# Tuning an antibody against dephospho-CoA kinase

The antibody Fv in this study covers a mixed surface of dephospho-CoA kinase: exposed backbone along strands and loops, flanked by helices bearing both greasy and charged side chains. All structures and binding effects here are computed, not measured.

Target: MNTPVEKPWILGLTGGIGSGKSAAAQHFIDLGIHVVDADHAARWVVEPGRPALAKIAEHFGPDVLQADGTLDRAALRKLIFEVPEQRRWLEALLHPLIAEEIAHHLALAKSPYAILVSPLLIESGQYAMTQRILVIDAPQQLQIERTLQRDQTSEQQVQAILKAQSSREDRISRADDVVVNDRDLAWLHSEVERLHHFYLTLSGGQS

Starting design: VH: QVQLQQSGAELVRPGTSVKVSCKASGYTFTSRSIEWIKQRPGQGLEWIGVILPFNGITNYNEKFRVKATLTADKSSSTAYMQLSSLTSDDSAVYFCARRPKFYWGQGTLVTVSA VL: DIVMTQAAPSVPVTPGESVSISCRSSKSLSYSESNMNLFWFLQRPGQSPQVLIYRGTYRYSGVPDRFSGSGSGTAFTLRISRVEAEDVGVYYCMQSFEEPYTFGSGTRLEIK

The two are predicted to dock like this:
């Protein structure tokens, strides 16, 4: 029996630290939408019994494994911290496997569309598998203004603020939709619900 | 780098049809919508509609719903707009654009002349 | 459909001076003040339109900081400080609040 497998329409969901991205994602889940978290996929590919874990242990030795057979992430981080060649080897192993894991879990969706949640959606290039990008944005202007007004901020803190602001602008420039999370949770939920109905029309689902 | 390369100028007679192409490169064609915009000579801009190549879903400005038909060919990464039952009012430059940043094609001049 | 009005068909300016170009919408274009669903485009003679401002106030990459967008509700302004010869062209506003997207009629910048 040959039934065509229909790929889901995929929303990319991203936002900065403290933006409310996780709360927005949870509300989409509550509306019945299948959500895949890119960070979870990265952990799944190195679970016991998975081919990548065996290759890591073969390459770095058994000391990267804990007694229960799981990856000792702290031990692995130490082994690659000052050795760029080993970091590149690990990344070359894992990146294609993570992409396959994400694609696999997105394909399991039973909802009218699916969501890929990723804090690095833009930077990683993961947005290429999506059809639309939603950014949850938080008002960072007040925090930046207060920091600059104190005039006691170190040069390093100023540079971190400027880098965070530049990254925020890049996310917004690539967004199809932006929700400014500057009110209470009920506001965020109402915006998610409005967008959910819009995404149903874009994906060909019932609204 | 994102590029939209449109087909060349068309000189056509009233009552006929024309098909304008928009070949996309520099991104995953199925991941973003293609918009179509009309500009009459020396005049403003009108949004015709949008197509998402991923699933072929379209939405049209009602003004153009009968006039224009948007399609996409995934295998060639090319979007198409067909204009039917041409009249002199259809003489314009037609642009394709990709959102969200509106990367514009170079435009295709369509001239409808008896 | 949302009507976008640019009342001035042209605006003359002396090089080095500042100019403002106005656009009005028949309906509010935002769900919040920091996210206006409005674009400003420049179309130079013989060229495709190019984005200057998106979401009402954000400059597109590579656009000089002498271009700025502002506004609220139904009234929007593009300001160009220290106008240069390369700024000649037609400026369009466009709403992206709801389909069909609609454009203003354009304002031509003319340098004296």
């Amino acid at each position: 029996m040959n039934t065509p497998v229909e790929k889901p329409w995929i929303l990319g969901l991203t936002g900065g630290i403290g933006s409310g991205k996780s709360a927005a994602a949870q509300h989409f889940i509550d509306l019945g939408i299948h959500v895949v978290d890119a960070d979870h996929a990265a952990r799944w590919v190195v679970e016991p019994g998975r081919p990548a874990l065996a290759k890591i242990a073969e390459h770095f030795g058994p000391d990267v494994l804990q007694a229960d057979g799981t990856l000792d992430r702290a031990a692995l981080r130490k082994l690659i911290f000052e050795v760029p060649e080993q970091r590149r080897w690990l990344e070359a192993l894992l990146h294609p496997l993570i992409a396959e894991e994400i694609a696999h879990h997105l394909a399991l969706a039973k909802s009218p569309y699916a969501i890929l949640v990723s804090p690095l959606l833009i930077e990683s290039g993961q947005y290429a598998m999506t059809q639309r990008i939603l950014v949850i944005d938080a008002p960072q202007q007040l925090q930046i203004e207060r920091t600059l007004q104190r005039d006691q901020t170190s040069e390093q803190q100023v540079q971190a603020i400027l880098k965070a602001q530049s990254s925020r602008e890049d996310r917004i420039s690539r967004a199809d939709d932006v929700v400014v999370n500057d009110r209470d949770l009920a506001w965020l939920h109402s915006e998610v619900e409005r967008l959910h109905h819009f995404y149903l029309t874009l994906s060909g689902g019932q609204s | 780098q994102v590029q939209l390369q449109q087909s060349g100028a068309e000189l056509v007679r009233p009552g006929t049809s024309v098909k304008v192409s928009c070949k996309a490169s520099g991104y995953t064609f199925t991941s973003r919508s293609i918009e179509w915009i009309k500009q009459r000579p020396g005049q403003g801009l009108e949004w015709i509609g949008v197509i998402l190549p991923f699933n072929g879903i379209t939405n049209y400005n009602e003004k153009f719903r009968v006039k224009a038909t948007l399609t996409a060919d995934k295998s060639s990464s090319t979007a198409y707009m067909q204009l039917s039952s041409l009249t002199s009012d259809d003489s314009a430059v037609y642009f394709c654009a990709r959102r969200p940043k509106f990367y514009w094609g170079q435009g295709t001049l369509v001239t409808v002349s008896a | 459909d949302i009507v976008m009005t640019q009342a001035a068909p042209s605006v003359p300016v002396t090089p080095g001076e500042s100019v403002s170009i106005s656009c009005r919408s028949s309906k509010s274009l935002s769900y919040s003040e920091s996210n206006m669903n409005l674009f400003w485009f420049l179309q130079r003679p013989g060229q495709s339109p190019q984005v200057l401002i998106y979401r009402g106030t954000y400059r597109y990459s590579g656009v000089p900081d002498r271009f700025s967008g502002s506004g609220s509700g139904t009234a929007f302004t593009l300001r160009i400080s220290r106008v240069e010869a390369e700024d000649v062209g037609v400026y369009y506003c466009m709403q992206s609040f709801e389909e069909p997207y609609t454009f203003g009629s354009g304002t031509r910048l003319e340098i004296k």

Numbering runs sequentially along each chain. Antibody residues are labelled heavy or light; all others belong to the kinase. Each mutant is built on, and compared with, the baseline, the best design so far.

## 1. Heavy Ser31Asp, light Tyr54Phe and Arg55Ala

Heavy Ser31 grazes the surface around Thr130. Light Tyr54 rests on Ile172 and Ser173, while light Arg55 lies against Val178 and hydrogen-bonds to the Ala175 and Asp176 backbone.

Bottom line: far poorer predicted binding. No reliable pose emerges. Alanine cannot make arginine's hydrogen bonds, a plausible cause, though the other mutations may contribute.

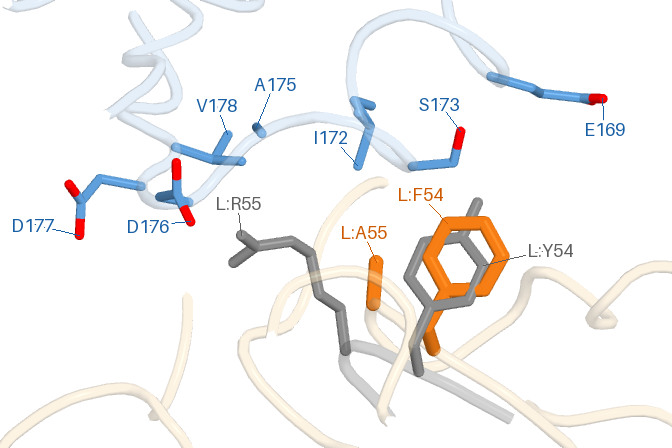
Light Tyr54Phe and Arg55Ala near Ile172, Asp176 and Val178, with old side chains gray, new ones orange and target residues blue. Dashes in these pictures mark polar contacts in a single prediction; the text goes by what most predictions agree on, which may be fewer bonds.

## 2. Heavy Lys101Ser, light Tyr31Thr and Ser32Tyr

Heavy Lys101 touches Ser173, light Tyr31 leans on Trp187 and Arg194, and light Ser32 brushes Val180.

On this prediction, the trio would make binding much weaker. The antibody has no settled placement. Threonine probably lacks the reach of the ring it replaces, and the new tyrosine may crowd Val180.

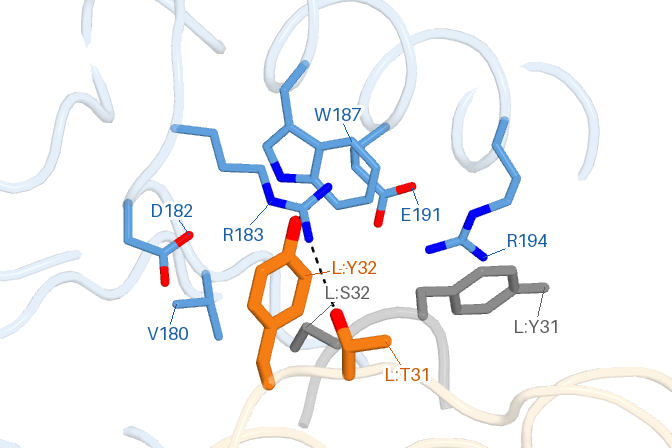
Light Ser32Tyr and Tyr31Thr beside Val180, Trp187 and Arg194.

## 3. Heavy Ile57Lys, light Ser34Gly and Asn35Leu

Heavy Ile57 skims the stretch from Thr201 to Gly204, and light Ser34 skims Val180. Light Asn35 hydrogen-bonds to the Val178 backbone.

These mutations are expected to weaken the complex greatly, and its geometry is uncertain. Leucine resembles asparagine in size but has no amide, so it may leave that backbone unpartnered.

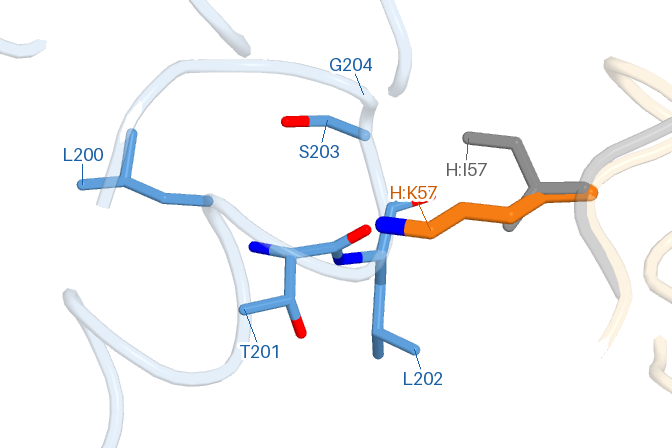
Heavy Ile57Lys, overlaid on the earlier pose, near Thr201, Leu202 and Ser203.

## 4. Heavy Leu52Ile and Lys101Leu, light Ser34Gly

Heavy Leu52 sits against Gln131 and heavy Lys101 against Ser173; light Ser34 only just reaches Val180.

Predicted binding goes up, and this mutant becomes the baseline. Heavy Ile52 now meets Leu202, heavy Leu101 keeps the Ser173 contact, and light Gly34 makes no lasting contact. Light Tyr31 gains a hydrogen bond to Arg194, and light Asn35 reaches Val180. Better hydrophobic pairing or a more flexible light-chain loop could be responsible.

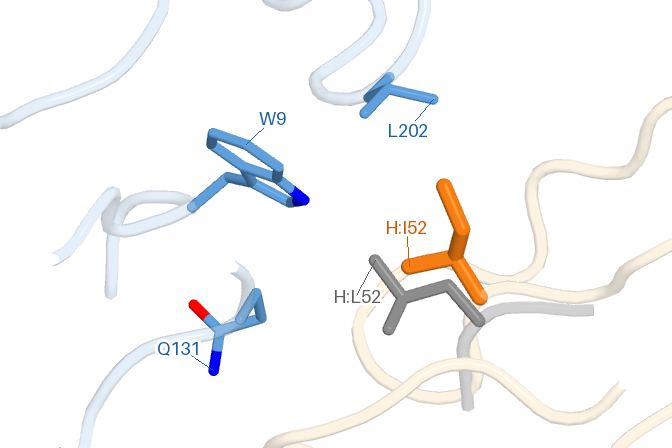
Heavy Leu52Ile among Trp9, Gln131 and Leu202.

## 5. Heavy Thr28Ile, Phe54Leu and Pro100Phe

Heavy Thr28 grazes Ala128. Heavy Phe54 covers Lys7, Pro8, Trp9 and Gln131, and heavy Pro100 nestles against Arg174, Ala175 and Asp176.

With these changes, modelled binding suffers badly. No dependable pose appears. Phenylalanine may be too bulky for the proline's niche, while leucine gives up a broad aromatic face.

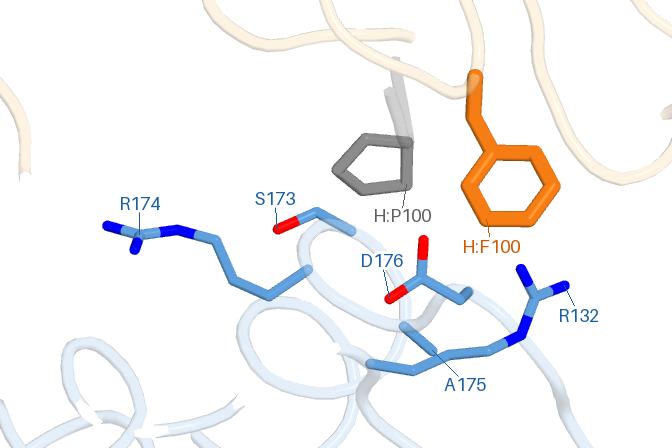
Heavy Pro100Phe, overlaid on the earlier pose, against Arg174, Ala175 and Asp176.

## 6. Heavy Ile57Asn, light Tyr31Glu and Tyr58Met

Heavy Ile57 lightly contacts the Leu202 region. Light Tyr31 lies along Glu191 and hydrogen-bonds to Arg194; light Tyr58 covers Ile172 and hydrogen-bonds to Arg168.

The bottom line is much poorer predicted binding, with no trustworthy pose. Losing both tyrosines is a likely reason. Glutamate could pair with Arg194 in principle, but it also brings negative charge toward Glu191.

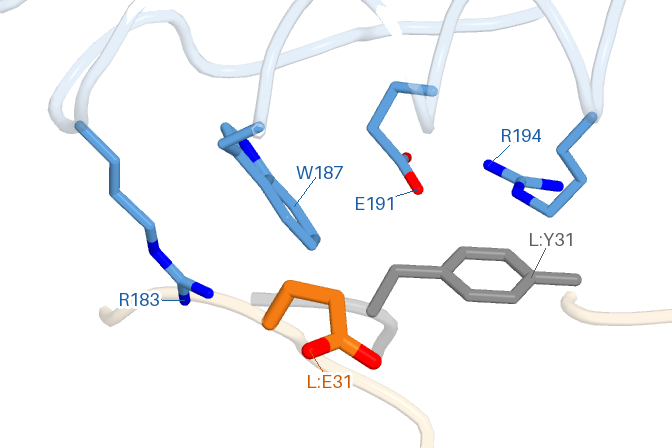
Light Tyr31Glu near Trp187, Glu191 and Arg194.

## 7. Heavy Pro100Gln, light Tyr31Phe and Arg55Ile

Heavy Pro100 fits against Arg174 through Asp176. Light Tyr31 hydrogen-bonds to Arg194, and light Arg55 to the Ala175 and Asp176 backbone.

By this prediction, binding would be far weaker. The model cannot place the antibody with confidence. Neither new light-chain side chain can hydrogen-bond, and glutamine lacks proline's rigidity; any of these could matter.

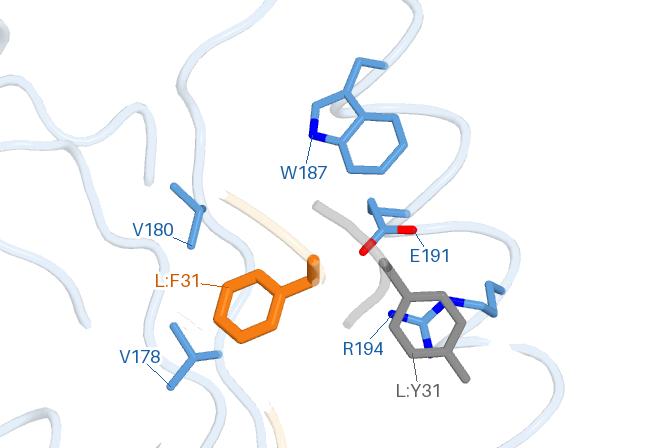
Light Tyr31Phe, overlaid on the earlier pose, near Trp187, Glu191 and Arg194.

## 8. Heavy Phe54Gly and Leu101Gln, light Tyr31Arg

Heavy Phe54 spans Lys7 through Trp9 and Gln131, heavy Leu101 touches Ser173, and light Tyr31 engages Glu191 and Arg194.

The complex is expected to weaken sharply. Heavy Gly54 loses hold of the target, heavy Gln101 only brushes Ser173 and Arg174, and light Arg31 lands beside the equally positive Arg194. Lost packing and charge repulsion probably outweigh a new contact between heavy Ile57 and Ser203.

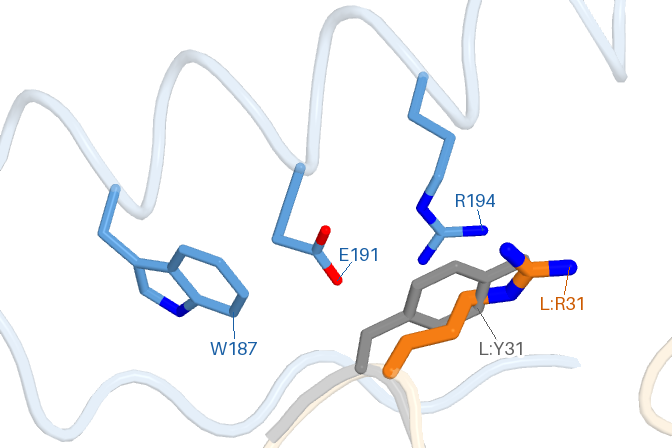
Light Tyr31Arg beside Trp187, Glu191 and Arg194.

## 9. Heavy Ile52Phe and Thr58Arg, light Glu99Leu

Heavy Ile52 touches Leu202. Neither heavy Thr58 nor light Glu99 consistently contacts the kinase.

Computed binding goes up, making this the new baseline. Heavy Phe52 bridges Trp9, Gln131 and Leu202, light Leu99 meets Phe198, and heavy Arg58 forms a main-chain hydrogen bond with Gln206. Hydrogen bonds shift elsewhere, appearing at Thr201 and Gln206 and vanishing at Gln131, Leu202 and Arg194. Fuller coverage of hydrophobic surface is a reasonable explanation, although no mutation is tested alone.

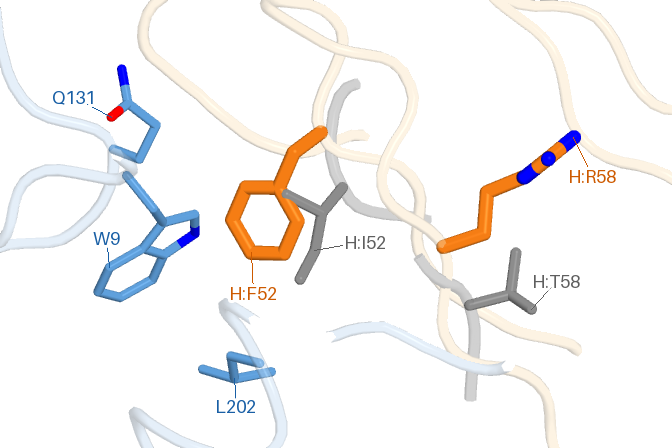
Heavy Ile52Phe and Thr58Arg, shown with Trp9, Gln131 and Leu202.

## 10. Heavy Ser31Lys, Ile57Glu and Pro100Gln

Heavy Ser31 now rests on Ala128 and heavy Ile57 on Ser203, while heavy Pro100 still adjoins Arg174 through Asp176.

Here, predicted binding suffers severely, and no clear pose forms. Glutamine may again loosen the loop that proline holds in shape, and the new charges may be costly to bury.

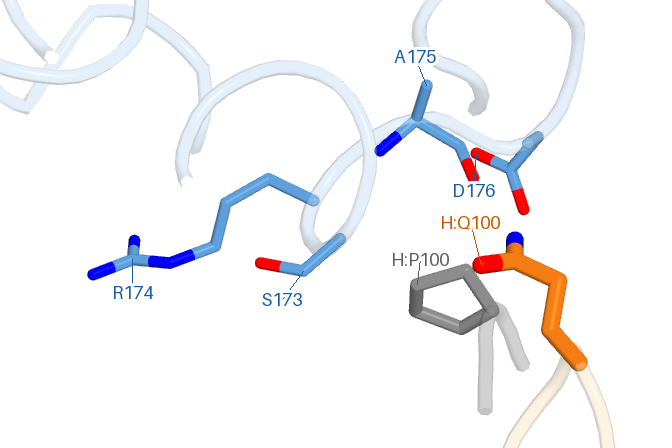
Heavy Pro100Gln, overlaid on the earlier pose, beside Ser173 through Asp176.

## 11. Heavy Ile57Lys, light Phe97Leu and Leu99Glu

Heavy Ile57 contacts Ser203, light Phe97 contacts Arg194, and light Leu99 contacts Phe198.

Bottom line on this set: far poorer modelled binding. The antibody adopts a different pose, with heavy Lys57 against Lys110 and hydrogen-bonded to the Ser111 backbone. Light Leu97 is disengaged and light Glu99 grazes Lys110. Swapping hydrophobic contacts for charges may undermine the original placement.

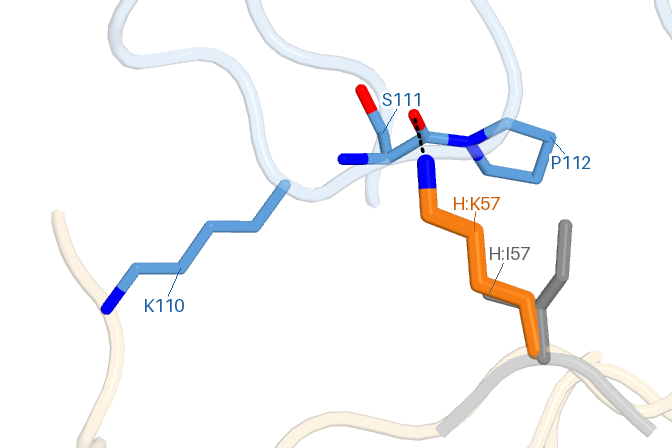
Heavy Ile57Lys near Lys110, Ser111 and Pro112, with the old binder overlaid on the new pose.

## 12. Heavy Leu101Lys, light Tyr60His and Phe97Leu

Heavy Leu101 now scarcely reaches Ser173, light Tyr60 has no regular target contact, and light Phe97 leans on Arg194.

On this prediction, the mutations would make binding stronger, so all are carried into the baseline. The restored heavy Lys101 sits against Ser173, light His60 stays clear, and light Leu97 skims Arg194 and Phe198. Heavy Asn55 and Arg58 gain hydrogen bonds to the Lys7 and Ser207 backbone, though contacts with Trp9 and Gln206 slip elsewhere. These small rearrangements do not clearly explain the gain.

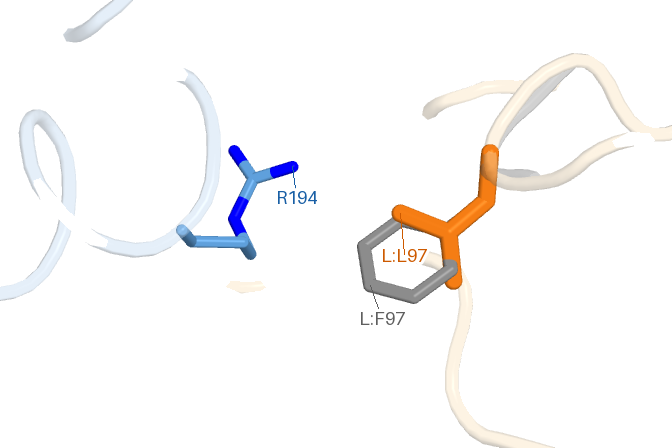
Light Phe97Leu next to Arg194.

## 13. Heavy Thr30Ser, light Arg55Tyr and Tyr101Phe

Heavy Thr30 brushes Thr130 and Gln131. Light Arg55 hydrogen-bonds to the Asp176 backbone and flanks Val178, and light Tyr101 touches Phe198.

This combination is expected to weaken the complex drastically, leaving its arrangement unresolved. The arginine swap is the least conservative and the likeliest cause: a rigid ring may be unable to reach the same backbone.

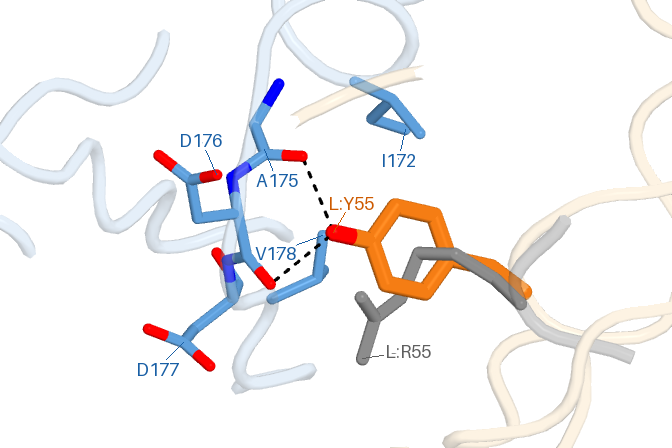
Light Arg55Tyr near Ala175, Asp176 and Val178.

## 14. Heavy Phe52Tyr, light Ser32Tyr and Tyr101Leu

Heavy Phe52 lies among Trp9, Gln131 and Leu202. Light Ser32 sits against Val180, and light Tyr101 against Phe198.

Predicted binding goes down steeply. The pose changes: heavy Tyr52 meets Pro112, light Tyr32 lies near Ala25 and Ile29 and hydrogen-bonds to Asp37, and light Leu101 loses contact. The original site may lack room for the added hydroxyl or ring.

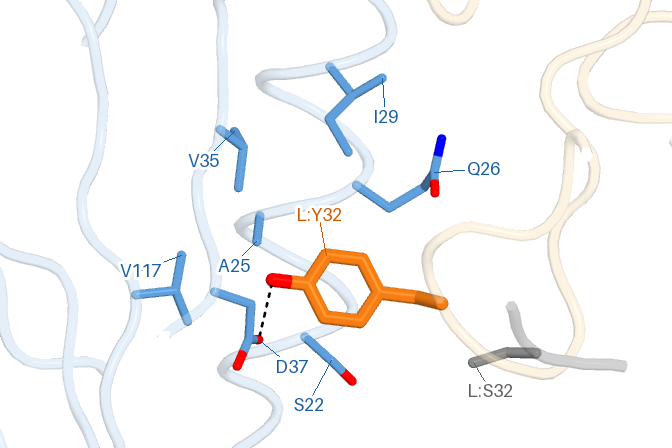
Light Ser32Tyr near Ala25, Ile29 and Asp37, with the old binder overlaid on the new pose.

## 15. Heavy Ser31Thr, light Ser32Thr and Leu97Trp

Heavy Ser31 touches Ala128, light Ser32 touches Val180, and light Leu97 grazes Arg194 and Phe198.

On the matter of these substitutions, computed binding suffers. Both threonines keep the serines' contacts, and light Thr32 adds a hydrogen bond to Arg183. Light Trp97 settles on Arg194 while light Tyr31 loses it, so the larger ring may simply displace a useful contact.

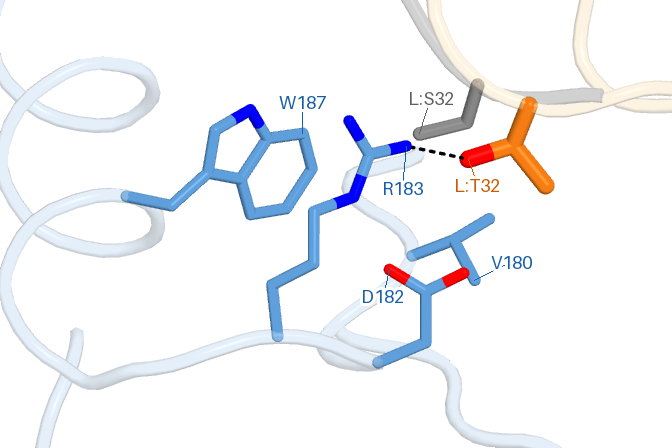
Light Ser32Thr beside Val180 and Arg183.

## What this target wants

Mutant 12 is the best overall, with a confidently modelled interface and far better predicted binding than the start. It carries heavy Leu52Phe and Thr58Arg, plus light Ser34Gly, Tyr60His, Phe97Leu and Glu99Leu.

Final design: VH: QVQLQQSGAELVRPGTSVKVSCKASGYTFTSRSIEWIKQRPGQGLEWIGVIFPFNGIRNYNEKFRVKATLTADKSSSTAYMQLSSLTSDDSAVYFCARRPKFYWGQGTLVTVSA VL: DIVMTQAAPSVPVTPGESVSISCRSSKSLSYSEGNMNLFWFLQRPGQSPQVLIYRGTYRHSGVPDRFSGSGSGTAFTLRISRVEAEDVGVYYCMQSLELPYTFGSGTRLEIK

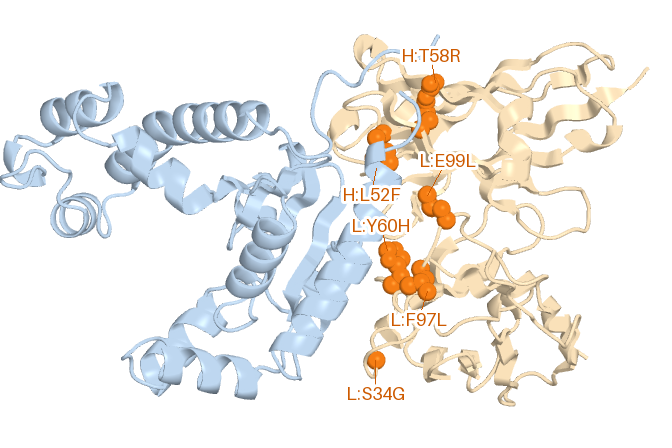
The final complex, with the target pale blue, the binder pale orange and side chains that differ from the start as orange spheres.

Because mutations always come in groups, single-position preferences are inferences. The predictions favor hydrophobic coverage around Trp9, Phe198 and Leu202, using phenylalanines at heavy 52 and 54, isoleucine at heavy 57, leucine at light 99 and tyrosine at light 101.

They also favor polar partners for exposed backbone: heavy Arg32 at Thr130, light Arg55 at Asp176 and light Asn35 at Val178. Compact heavy Pro100 suits the Ala175 niche, while light Tyr31 covers Trp187 and Arg194, and light Tyr58 engages Arg168 and Ile172.

Avoid replacing light Tyr31, light Arg55, heavy Phe54 or heavy Pro100, putting a polar residue at heavy 57, or adding bulk at light 32. Every mutant that does so is predicted to bind less well.